Side-chain preferences of an antibody Fv modelled against an archaeal CopG-family protein

A bulky tryptophan near the end of the last helix is the landmark of the site examined here. It belongs to the target, an archaeal ribbon-helix-helix protein of the CopG family, and the binder is an antibody Fv with a heavy chain (HC) and a light chain (LC). All structures and changes in binding described here are computational predictions, with nothing measured.

Target sequence: MSKKSVSLRLKEATLDYLTQKAEAENLSLSDVIRRLLAKAIDIDKEEKAIEMYREGKVSLGRASEIADVSIWEMEELLKERGISLQLSAESLKEGLKNIRETWKKK

Starting Fv: VH: QVQLLQSGAELVRPGSSVKISCKASGYTFTSSNMHWVKQRPGQGLEWIGQINPGIGTTHYNGNFRDKATLTADKSSSTAYMHLSSLTSEDSAVYFCARDVPGSLILAYWGQGTLVTVSA VL: DIQMTQSPASLSVSVGETVTITCRASENIRNYLIWYQQKQGKSPQLLVYAASNLVDGVPSRFSGSGSGTQYSLKINSLQSEDFGSYYCQHNDYMPLTFGAGTKLEIK

Here is the predicted structure of the unmutated complex.
């Protein structure tokens, strides 16, 4: 995928921070901006996945795909946010504990 | 024992509305989401939407966005579906179904409510 | 949205035969696939979740299999109580969608 050029205006304080960071790390301003944007995009995907899972819109597997992480990483992200629902076969068995009753009445 | 008990059959006229109830017992009402499913006579199943009864958040199948409104009353452990502007295409059995939290597995179903829209 | 294509639409079979019902998803659903049985005039009843996990209380002659976009429900040595309709459904993300169903009729 080729790189494309974009232009935007930054507040002076933001530009000062980025410039100082680039100087301290011996990197170009563009390299620092690209790295920070990549990290911000990763966070954005993770937050979207967490919220969709919390809302019950997606499976755990779909959430991991949205966040672009492994299932294990997705489970850790959810645990960090205090979302501990249905992360194991034992949790699914607990949720289905009354299901036998639906078949018994046949 | 988990039970979902739905309100009785409805016979209504075109252009009117109806509100179907689904009373939950045997589990903590706010611990899982409630879903609604439509089944027209002799036809398959169509998912209508979901409500989180704890916080009131809803999500709808786009085909039902202007047709169905889902609500829940925590104090009575009852979920409701309101159907508006009824036509003959709305004649169906409507089921409520409770999921297993975190999974989107519709494990426990109500008995269904027949809605008949007749001139 | 994920489209679920279920086949066959109907079957007429004898007790003791083996039946296979298939379900195709329009995209990878990562084994988030459910099977239901519905008897005439009753609500759907959960048979299988996660493509292959048989719900407690379901007879062992039922089995689910598949991965990716292709899934199957197999009934070995069909019994008279097995007739009715069968539906697949994905539970990967909303909206949840069902296959069109398979009506299983016993000769």
């Amino acid at each position: 995928m080729s790189k494309k050029s974009v232009s935007l205006r930054l507040k002076e304080a933001t530009l000062d921070y980025l410039t100082q960071k680039a100087e301290a790390e011996n990197l170009s301003l563009s390299d620092v901006i690209r790295r920070l944007l990549a990290k911000a995009i990763d966070i954005d995907k993770e937050e979207k996945a967490i919220e969709m899972y919390r809302e019950g819109k997606v499976s755990l597997g779909r959430a991991s795909e949205i966040a672009d992480v492994s299932i294990w990483e997705m489970e850790e992200l959810l645990k960090e946010r205090g979302i501990s629902l249905q992360l194991s076969a034992e949790s699914l068995k607990e949720g289905l504990k009354n299901i036998r009753e639906t078949w018994k009445k046949k | 024992q988990v039970q979902l008990l739905q309100s009785g059959a409805e016979l209504v006229r075109p252009g009117s509305s109806v509100k179907i109830s689904c009373k939950a017992s045997g589990y903590t009402f706010t611990s899982s989401n409630m879903h609604w499913v439509k089944q027209r006579p002799g036809q398959g199943l169509e998912w209508i939407g979901q409500i989180n009864p704890g916080i009131g958040t809803t999500h709808y199948n786009g085909n039902f966005r202007d047709k169905a409104t889902l609500t829940a009353d925590k104090s009575s452990s009852t979920a409701y579906m309101h159907l508006s502007s009824l036509t003959s295409e709305d004649s169906a059995v409507y089921f409520c179904a409770r999921d297993v939290p975190g999974s989107l597995i519709l494990a426990y179903w109500g008995q269904g409510t027949l809605v008949t829209v007749s001139a | 949205d994920i489209q679920m294509t279920q086949s066959p639409a109907s079957l007429s079979v004898s007790v003791g035969e083996t039946v296979t019902i298939t379900c195709r998803a329009s995209e990878n659903i990562r084994n988030y696939l459910i099977w239901y049985q519905q008897k005439q005039g009753k609500s759907p009843q959960l048979l299988v979740y996660a493509a292959s996990n048989l719900v407690d209380g379901v007879p062992s002659r039922f089995s689910g299999s598949g991965s990716g976009t292709q899934y199957s429900l197999k009934i070995n040595s069909l019994q008279s109580e097995d007739f009715g309709s069968y539906y697949c459904q994905h539970n990967d993300y909303m909206p949840l969608t069902f296959g069109a169903g398979t009506k299983l009729e016993i000769k």

Numbering is sequential along each chain. Binder residues always carry HC or LC, and unprefixed residues are the target's. Initially the tryptophan, W103, lies against the LC framework, while CDR-H3 meets G95, L96 and I99 on the same helix. CDR-L1 and CDR-L3 cover a second patch, comprising the G56–S59 loop and the helix bearing G61 and R62. Each mutant is compared with the parent, the best design up to that point.

(1) With LC R30L in CDR-L1, computed binding goes up. The arginine only grazes G61, S64 and E65, whereas leucine packs against R62. Removing a positive charge near R62 and offering its aliphatic stem a nonpolar neighbour may outweigh the loss of the salt bridge from LC E27 to R62. The mutant becomes the parent.

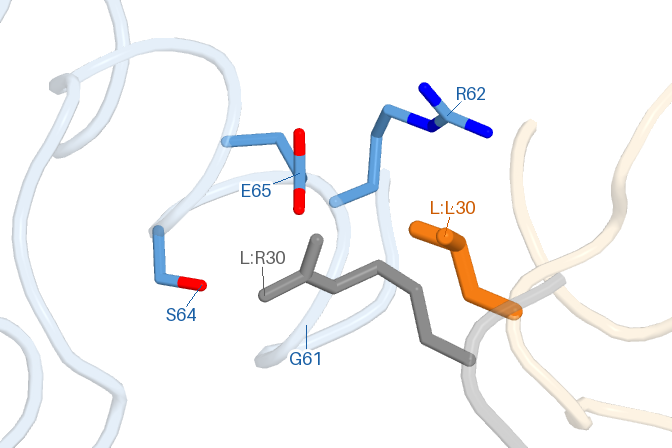
LC R30L beside G61, R62, S64 and E65, with the old side chain gray, the new one orange and target residues blue. These views use one predicted model apiece and draw its polar contacts as dashes; the text follows the consensus of the predictions, so the two can differ.

(2) HC S103R in CDR-H3 is expected to enhance affinity. Serine hardly reaches L92, but arginine packs on it and hydrogen-bonds to the backbone of Q86, L87 and S88. A long side chain ending in several donors seems well suited to these backbone carbonyls. The swap is kept.

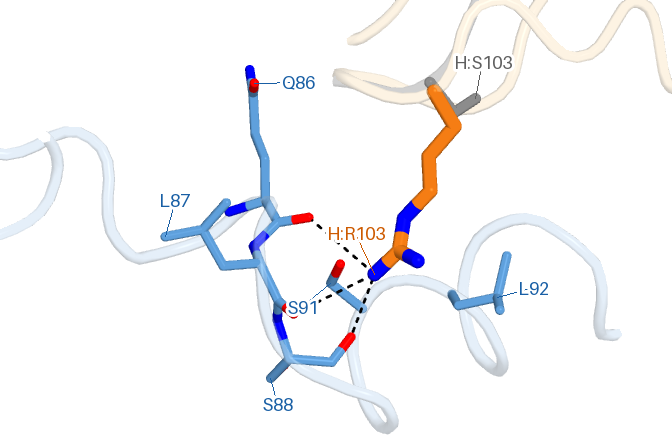
HC S103R with Q86, L87, S88, S91 and L92.

(3) HC A107F in CDR-H3 scores level with the parent. Alanine only brushes L96 and I99, while phenylalanine rests on G95 and I99. However, HC V100 leaves G95 and L96 and gains S91, so the ring may be redistributing packing more than adding to it. The parent stands.

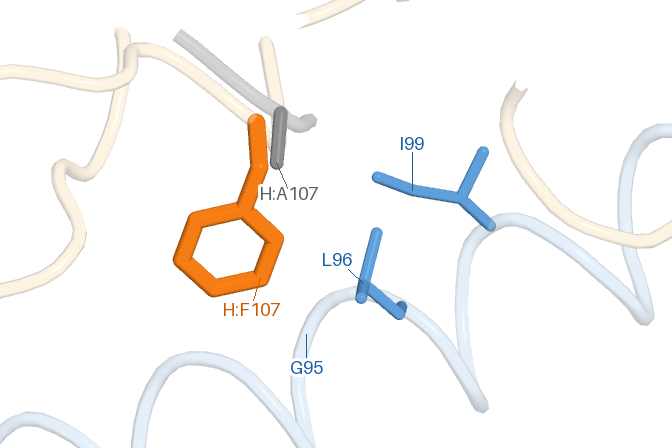
HC A107F with G95, L96 and I99.

(4) For LC Y32H in CDR-L1, computed binding goes down sharply. Tyrosine packs on S59 and G61 and hydrogen-bonds to the G61 backbone. Histidine keeps the packing but bonds to S59 instead, and LC L30 loses contact with G61. The shorter ring probably cannot reach the backbone as tyrosine does, and the swap is dropped.

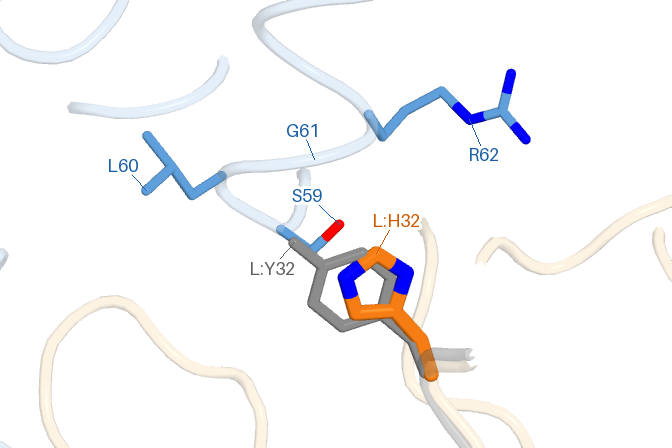
LC Y32H with S59, L60, G61 and R62.

(5) The CDR-L3 swap LC Y93T scores below the parent and is discarded. Tyrosine lies against V58 and R62, which threonine scarcely touches, and HC L104 also loses its contact with V58. This patch appears to need a side chain long enough to cover it.

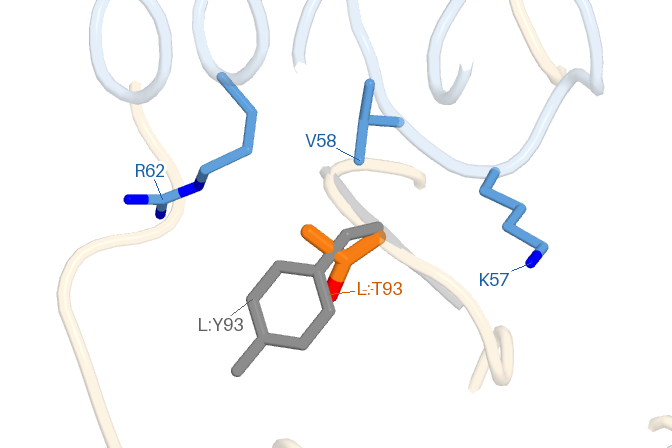
LC Y93T with K57, V58 and R62.

(6) Together, LC Y32F and LC Y49H are expected to reduce affinity greatly. In the parent, LC Y32 bonds to the G61 backbone and the framework residue LC Y49 packs on L92 and L96. The mutant cannot be placed reliably on the target, so its contacts offer no explanation and neither swap can be singled out. Both are dropped.

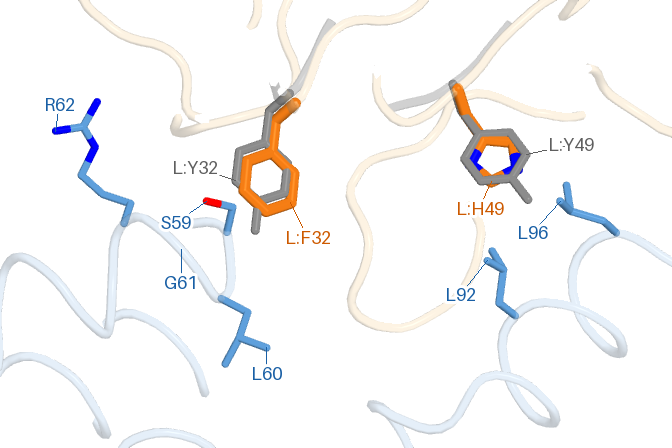
LC Y32F and LC Y49H with S59, G61, R62, L92 and L96.

(7) Pairing HC A107F with LC V55P in CDR-L2 makes computed binding go up. Phenylalanine now covers L92, G95, L96 and I99, and proline touches L96 as well as I99, the valine's partner. HC R98 also gains a salt bridge to E94. Since HC A107F alone is neutral, the benefit presumably comes from proline or from the two rings sharing this hydrophobic helix face. Both enter the parent.

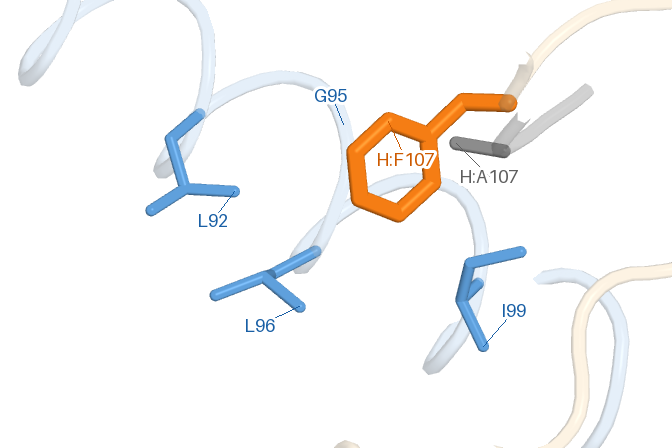
HC A107F with L92, G95, L96 and I99.

(8) The reversion HC F107A, combined with LC Y32F, scores far below the parent. Alanine gives up most of the helix packing, and the salt bridge from HC R98 to E94 disappears. LC F32 still lies on S59 and G61 but has no hydroxyl for the backbone bond. Either swap could account for the fall, and neither is kept.

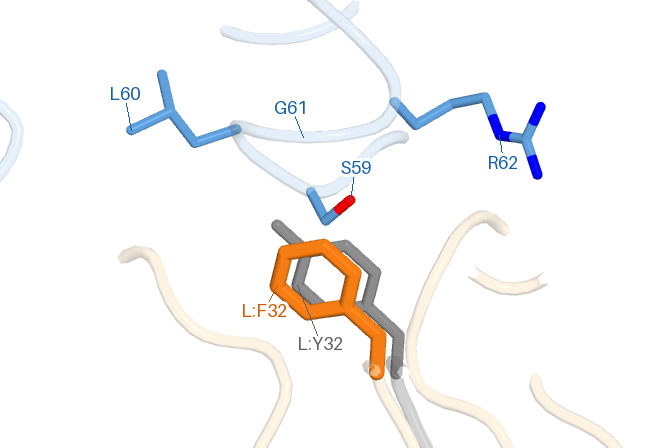
LC Y32F with S59, L60, G61 and R62.

(9) Computed binding goes down when HC V100P in CDR-H3 accompanies LC D92Y in CDR-L3. Proline retains the valine's contact with S91 but loses L92. Tyrosine gives up the aspartate's salt bridge to R62 and side-chain bond to S59, instead packing on G61 and R62 and hydrogen-bonding to E65. This mutant alone cannot separate the two effects, and the parent stands.

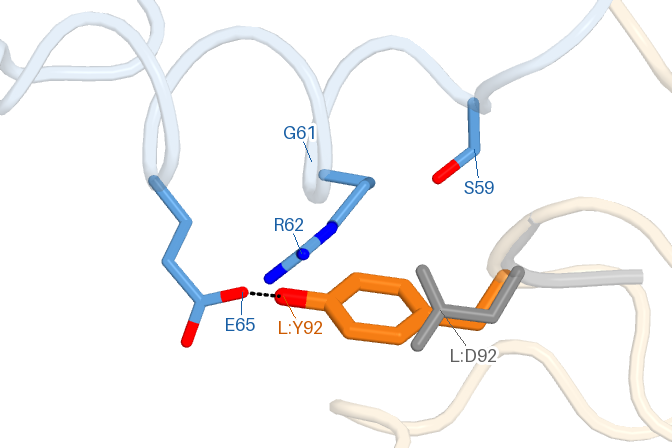
LC D92Y with S59, G61, R62 and E65.

(10) HC R98S in CDR-H3 is expected to reduce affinity. Arginine pairs with E94, whereas serine makes no lasting contact with the target, and HC Y108 loses its bond to the E94 backbone too. The charge pair therefore seems useful, and arginine stays.

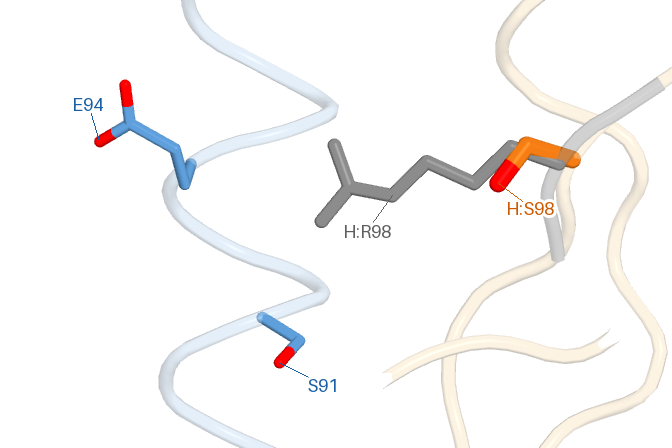
HC R98S with S91 and E94.

(11) LC D92Y by itself leaves computed binding essentially unchanged. The main-chain bonds to S59 persist, and the ring's packing and bond to E65 apparently offset the lost salt bridge and the R62 contacts lost by LC N28 and LC L30. This implicates HC V100P in the decline of mutant 9. The parent is unchanged.

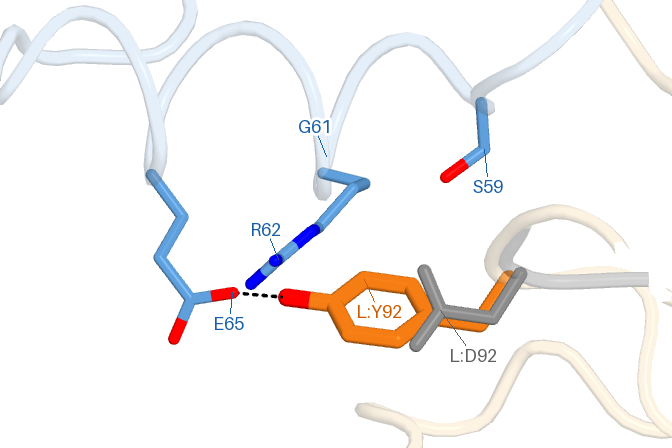
LC D92Y with S59, G61, R62 and E65.

(12) A mutant carrying HC V100N and LC L30I scores below the parent. Asparagine keeps the valine's contacts with S91 and L92 and adds hydrogen bonds to S91, while isoleucine retains G61 but loses the leucine's contact with R62. The cost could lie in burying a polar amide or in that lost packing. Neither swap is retained.

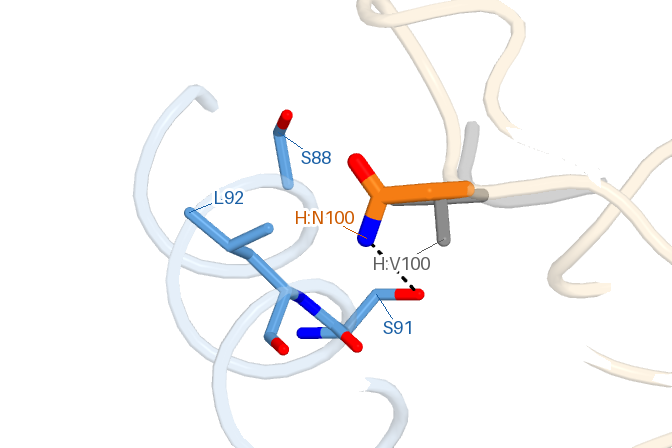
HC V100N with S88, S91 and L92.

(13) LC D92Y together with LC M94V, both in CDR-L3, is expected to enhance affinity. Tyrosine makes the same contacts as before, and valine preserves the methionine's packing and main-chain bond with K57. Elsewhere, HC N33 and HC N52 gain bonds to the E55 backbone, and HC Q50 to that of G56. As LC D92Y alone is neutral, the smaller valine, perhaps aided by the tyrosine, may let the HC settle against this loop. Both are carried forward.

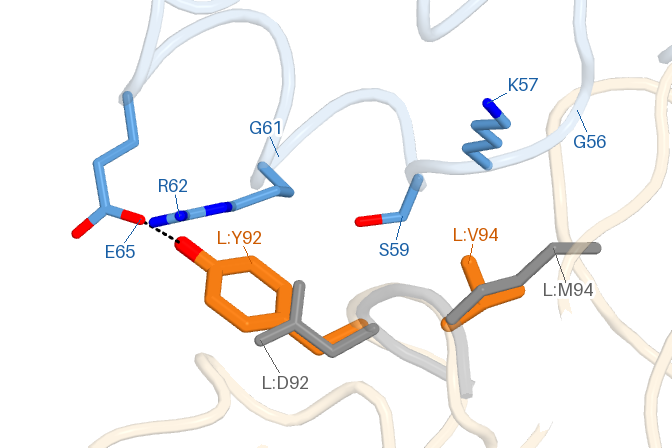
LC D92Y and LC M94V with K57, S59, G61, R62 and E65.

(14) HC N52S in CDR-H2, with LC Y93M, scores about even with the parent. Serine loses the asparagine's bond to the E55 backbone, while methionine covers V58 and R62 as tyrosine does. Set beside mutant 5, this suggests that reach matters more than aromaticity at LC 93, although the two swaps could mask each other. Neither is adopted.

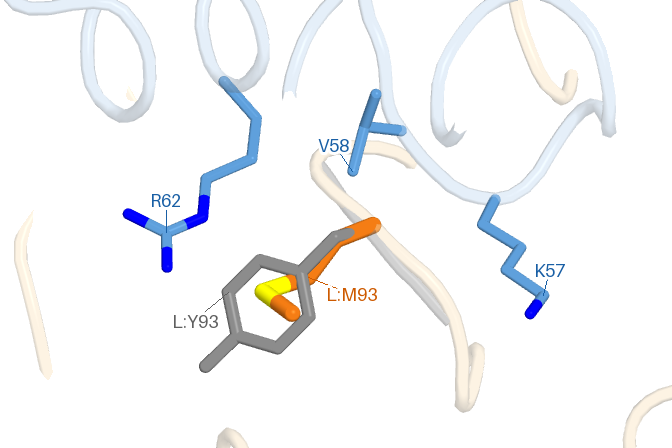
LC Y93M with K57, V58 and R62.

(15) Computed binding holds steady with LC Y92L. Leucine keeps the main-chain bonds to S59 and the packing on R62, but loses G61 and the bond to E65, a residue LC L30 now touches. Aspartate, tyrosine and leucine all seem tolerated here, perhaps because the main chain supplies the constant contact. The parent keeps tyrosine.

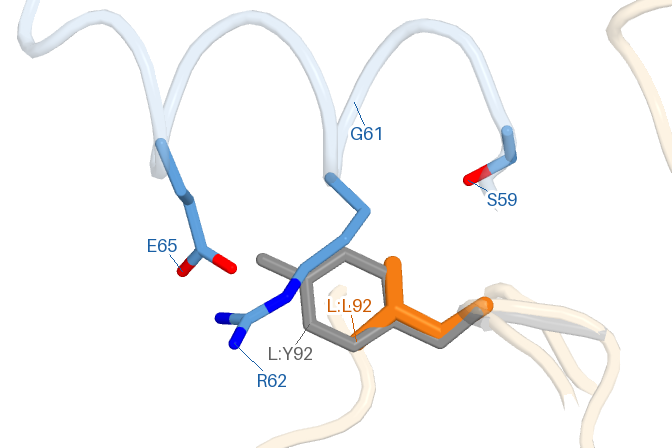
LC Y92L with S59, G61, R62 and E65.

(16) With HC D99V and HC L104Y in CDR-H3, computed binding goes down steeply. Neither residue at HC 99 contacts the target steadily. Tyrosine extends the leucine's V58 contact across G56–S59 and bonds to the loop backbone, yet HC N33 and HC N52 lose their bonds to E55. The ring may crowd the loop, or the aspartate may support the shape of CDR-H3. Both swaps are dropped.

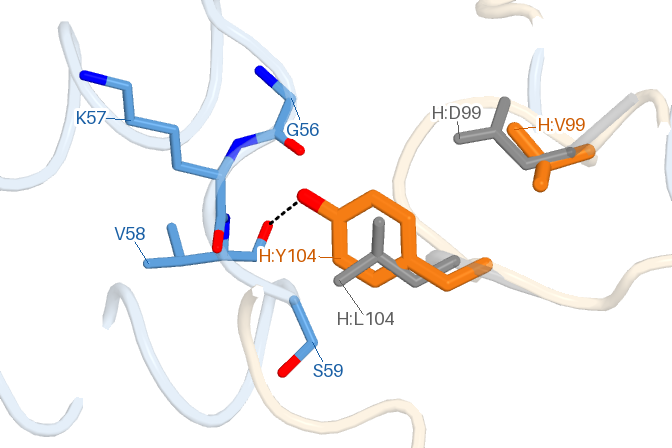
HC L104Y and HC D99V with G56, K57, V58 and S59.

(17) HC R103V plus LC N91K in CDR-L3 is expected to reduce affinity. Valine packs on S88 and L92 but cannot replace the arginine's hydrogen bond to S88, and lysine, like asparagine, only skims S59. The salt bridge from HC R98 to E94 is also lost. The missing polar contacts are a plausible cause, though the added lysine charge may contribute. The parent stands.

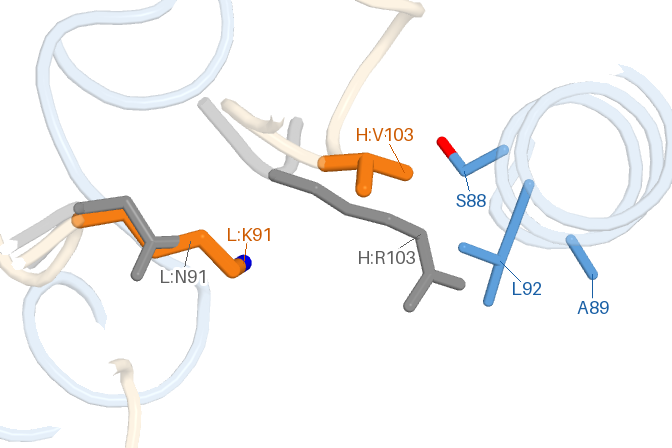
HC R103V and LC N91K with S88, A89 and L92.

(18) LC Y32H with LC V94W scores far below the parent and is discarded. The swaps replace the tyrosine bonded to G61 and the valine lying against K57, and no dependable pose emerges to show new contacts. Histidine is already costly by itself in mutant 4, so the tryptophan's share is unknown.

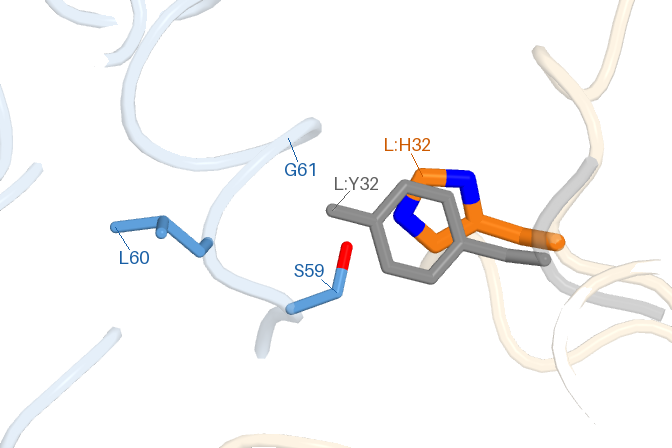
LC Y32H laid onto the parent's pose, with S59, L60 and G61.

The best design overall is mutant 13, which carries HC S103R, HC A107F, LC R30L, LC V55P, LC D92Y and LC M94V. It scores far above the starting Fv, and its interface is predicted with confidence.

Final Fv: VH: QVQLLQSGAELVRPGSSVKISCKASGYTFTSSNMHWVKQRPGQGLEWIGQINPGIGTTHYNGNFRDKATLTADKSSSTAYMHLSSLTSEDSAVYFCARDVPGRLILFYWGQGTLVTVSA VL: DIQMTQSPASLSVSVGETVTITCRASENILNYLIWYQQKQGKSPQLLVYAASNLPDGVPSRFSGSGSGTQYSLKINSLQSEDFGSYYCQHNYYVPLTFGAGTKLEIK

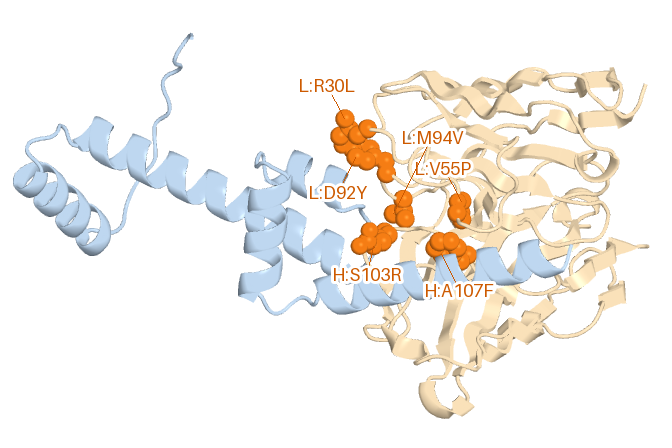
The final complex, with the target pale blue, the binder pale orange and side chains that differ from the start as orange spheres.

On the target's last helix, the predictions favor nonpolar cover for L92, G95, L96 and I99, supplied by HC F107 and LC P55 together, with HC V100 and LC Y49 alongside. They favor arginines at the polar margins, HC R98 for E94 and HC R103 for S88. W103 remains against the LC framework, though no swap directly tests that contact.

Around the loop, the predictions favor hydrogen bonds to the target backbone at E55, G56, K57, S59 and G61. Tyrosine at LC 32 is the clearest preference, since every mutant replacing it falls far below its parent, although only histidine is tested alone. LC 93 appears to need a long side chain over V58 and R62, LC 94 does well with compact valine beside LC Y92, and LC 92 itself is permissive. Leucine is preferred to arginine at LC 30, even though it makes no steady contact in the final complex. The changes to avoid are shortening HC R98 or LC Y93, replacing LC Y32 and, less certainly, placing proline at HC 100. Extra contacts are no guarantee of better predicted binding, as the mutants carrying HC V100N and HC L104Y both add hydrogen bonds and still score below their parents.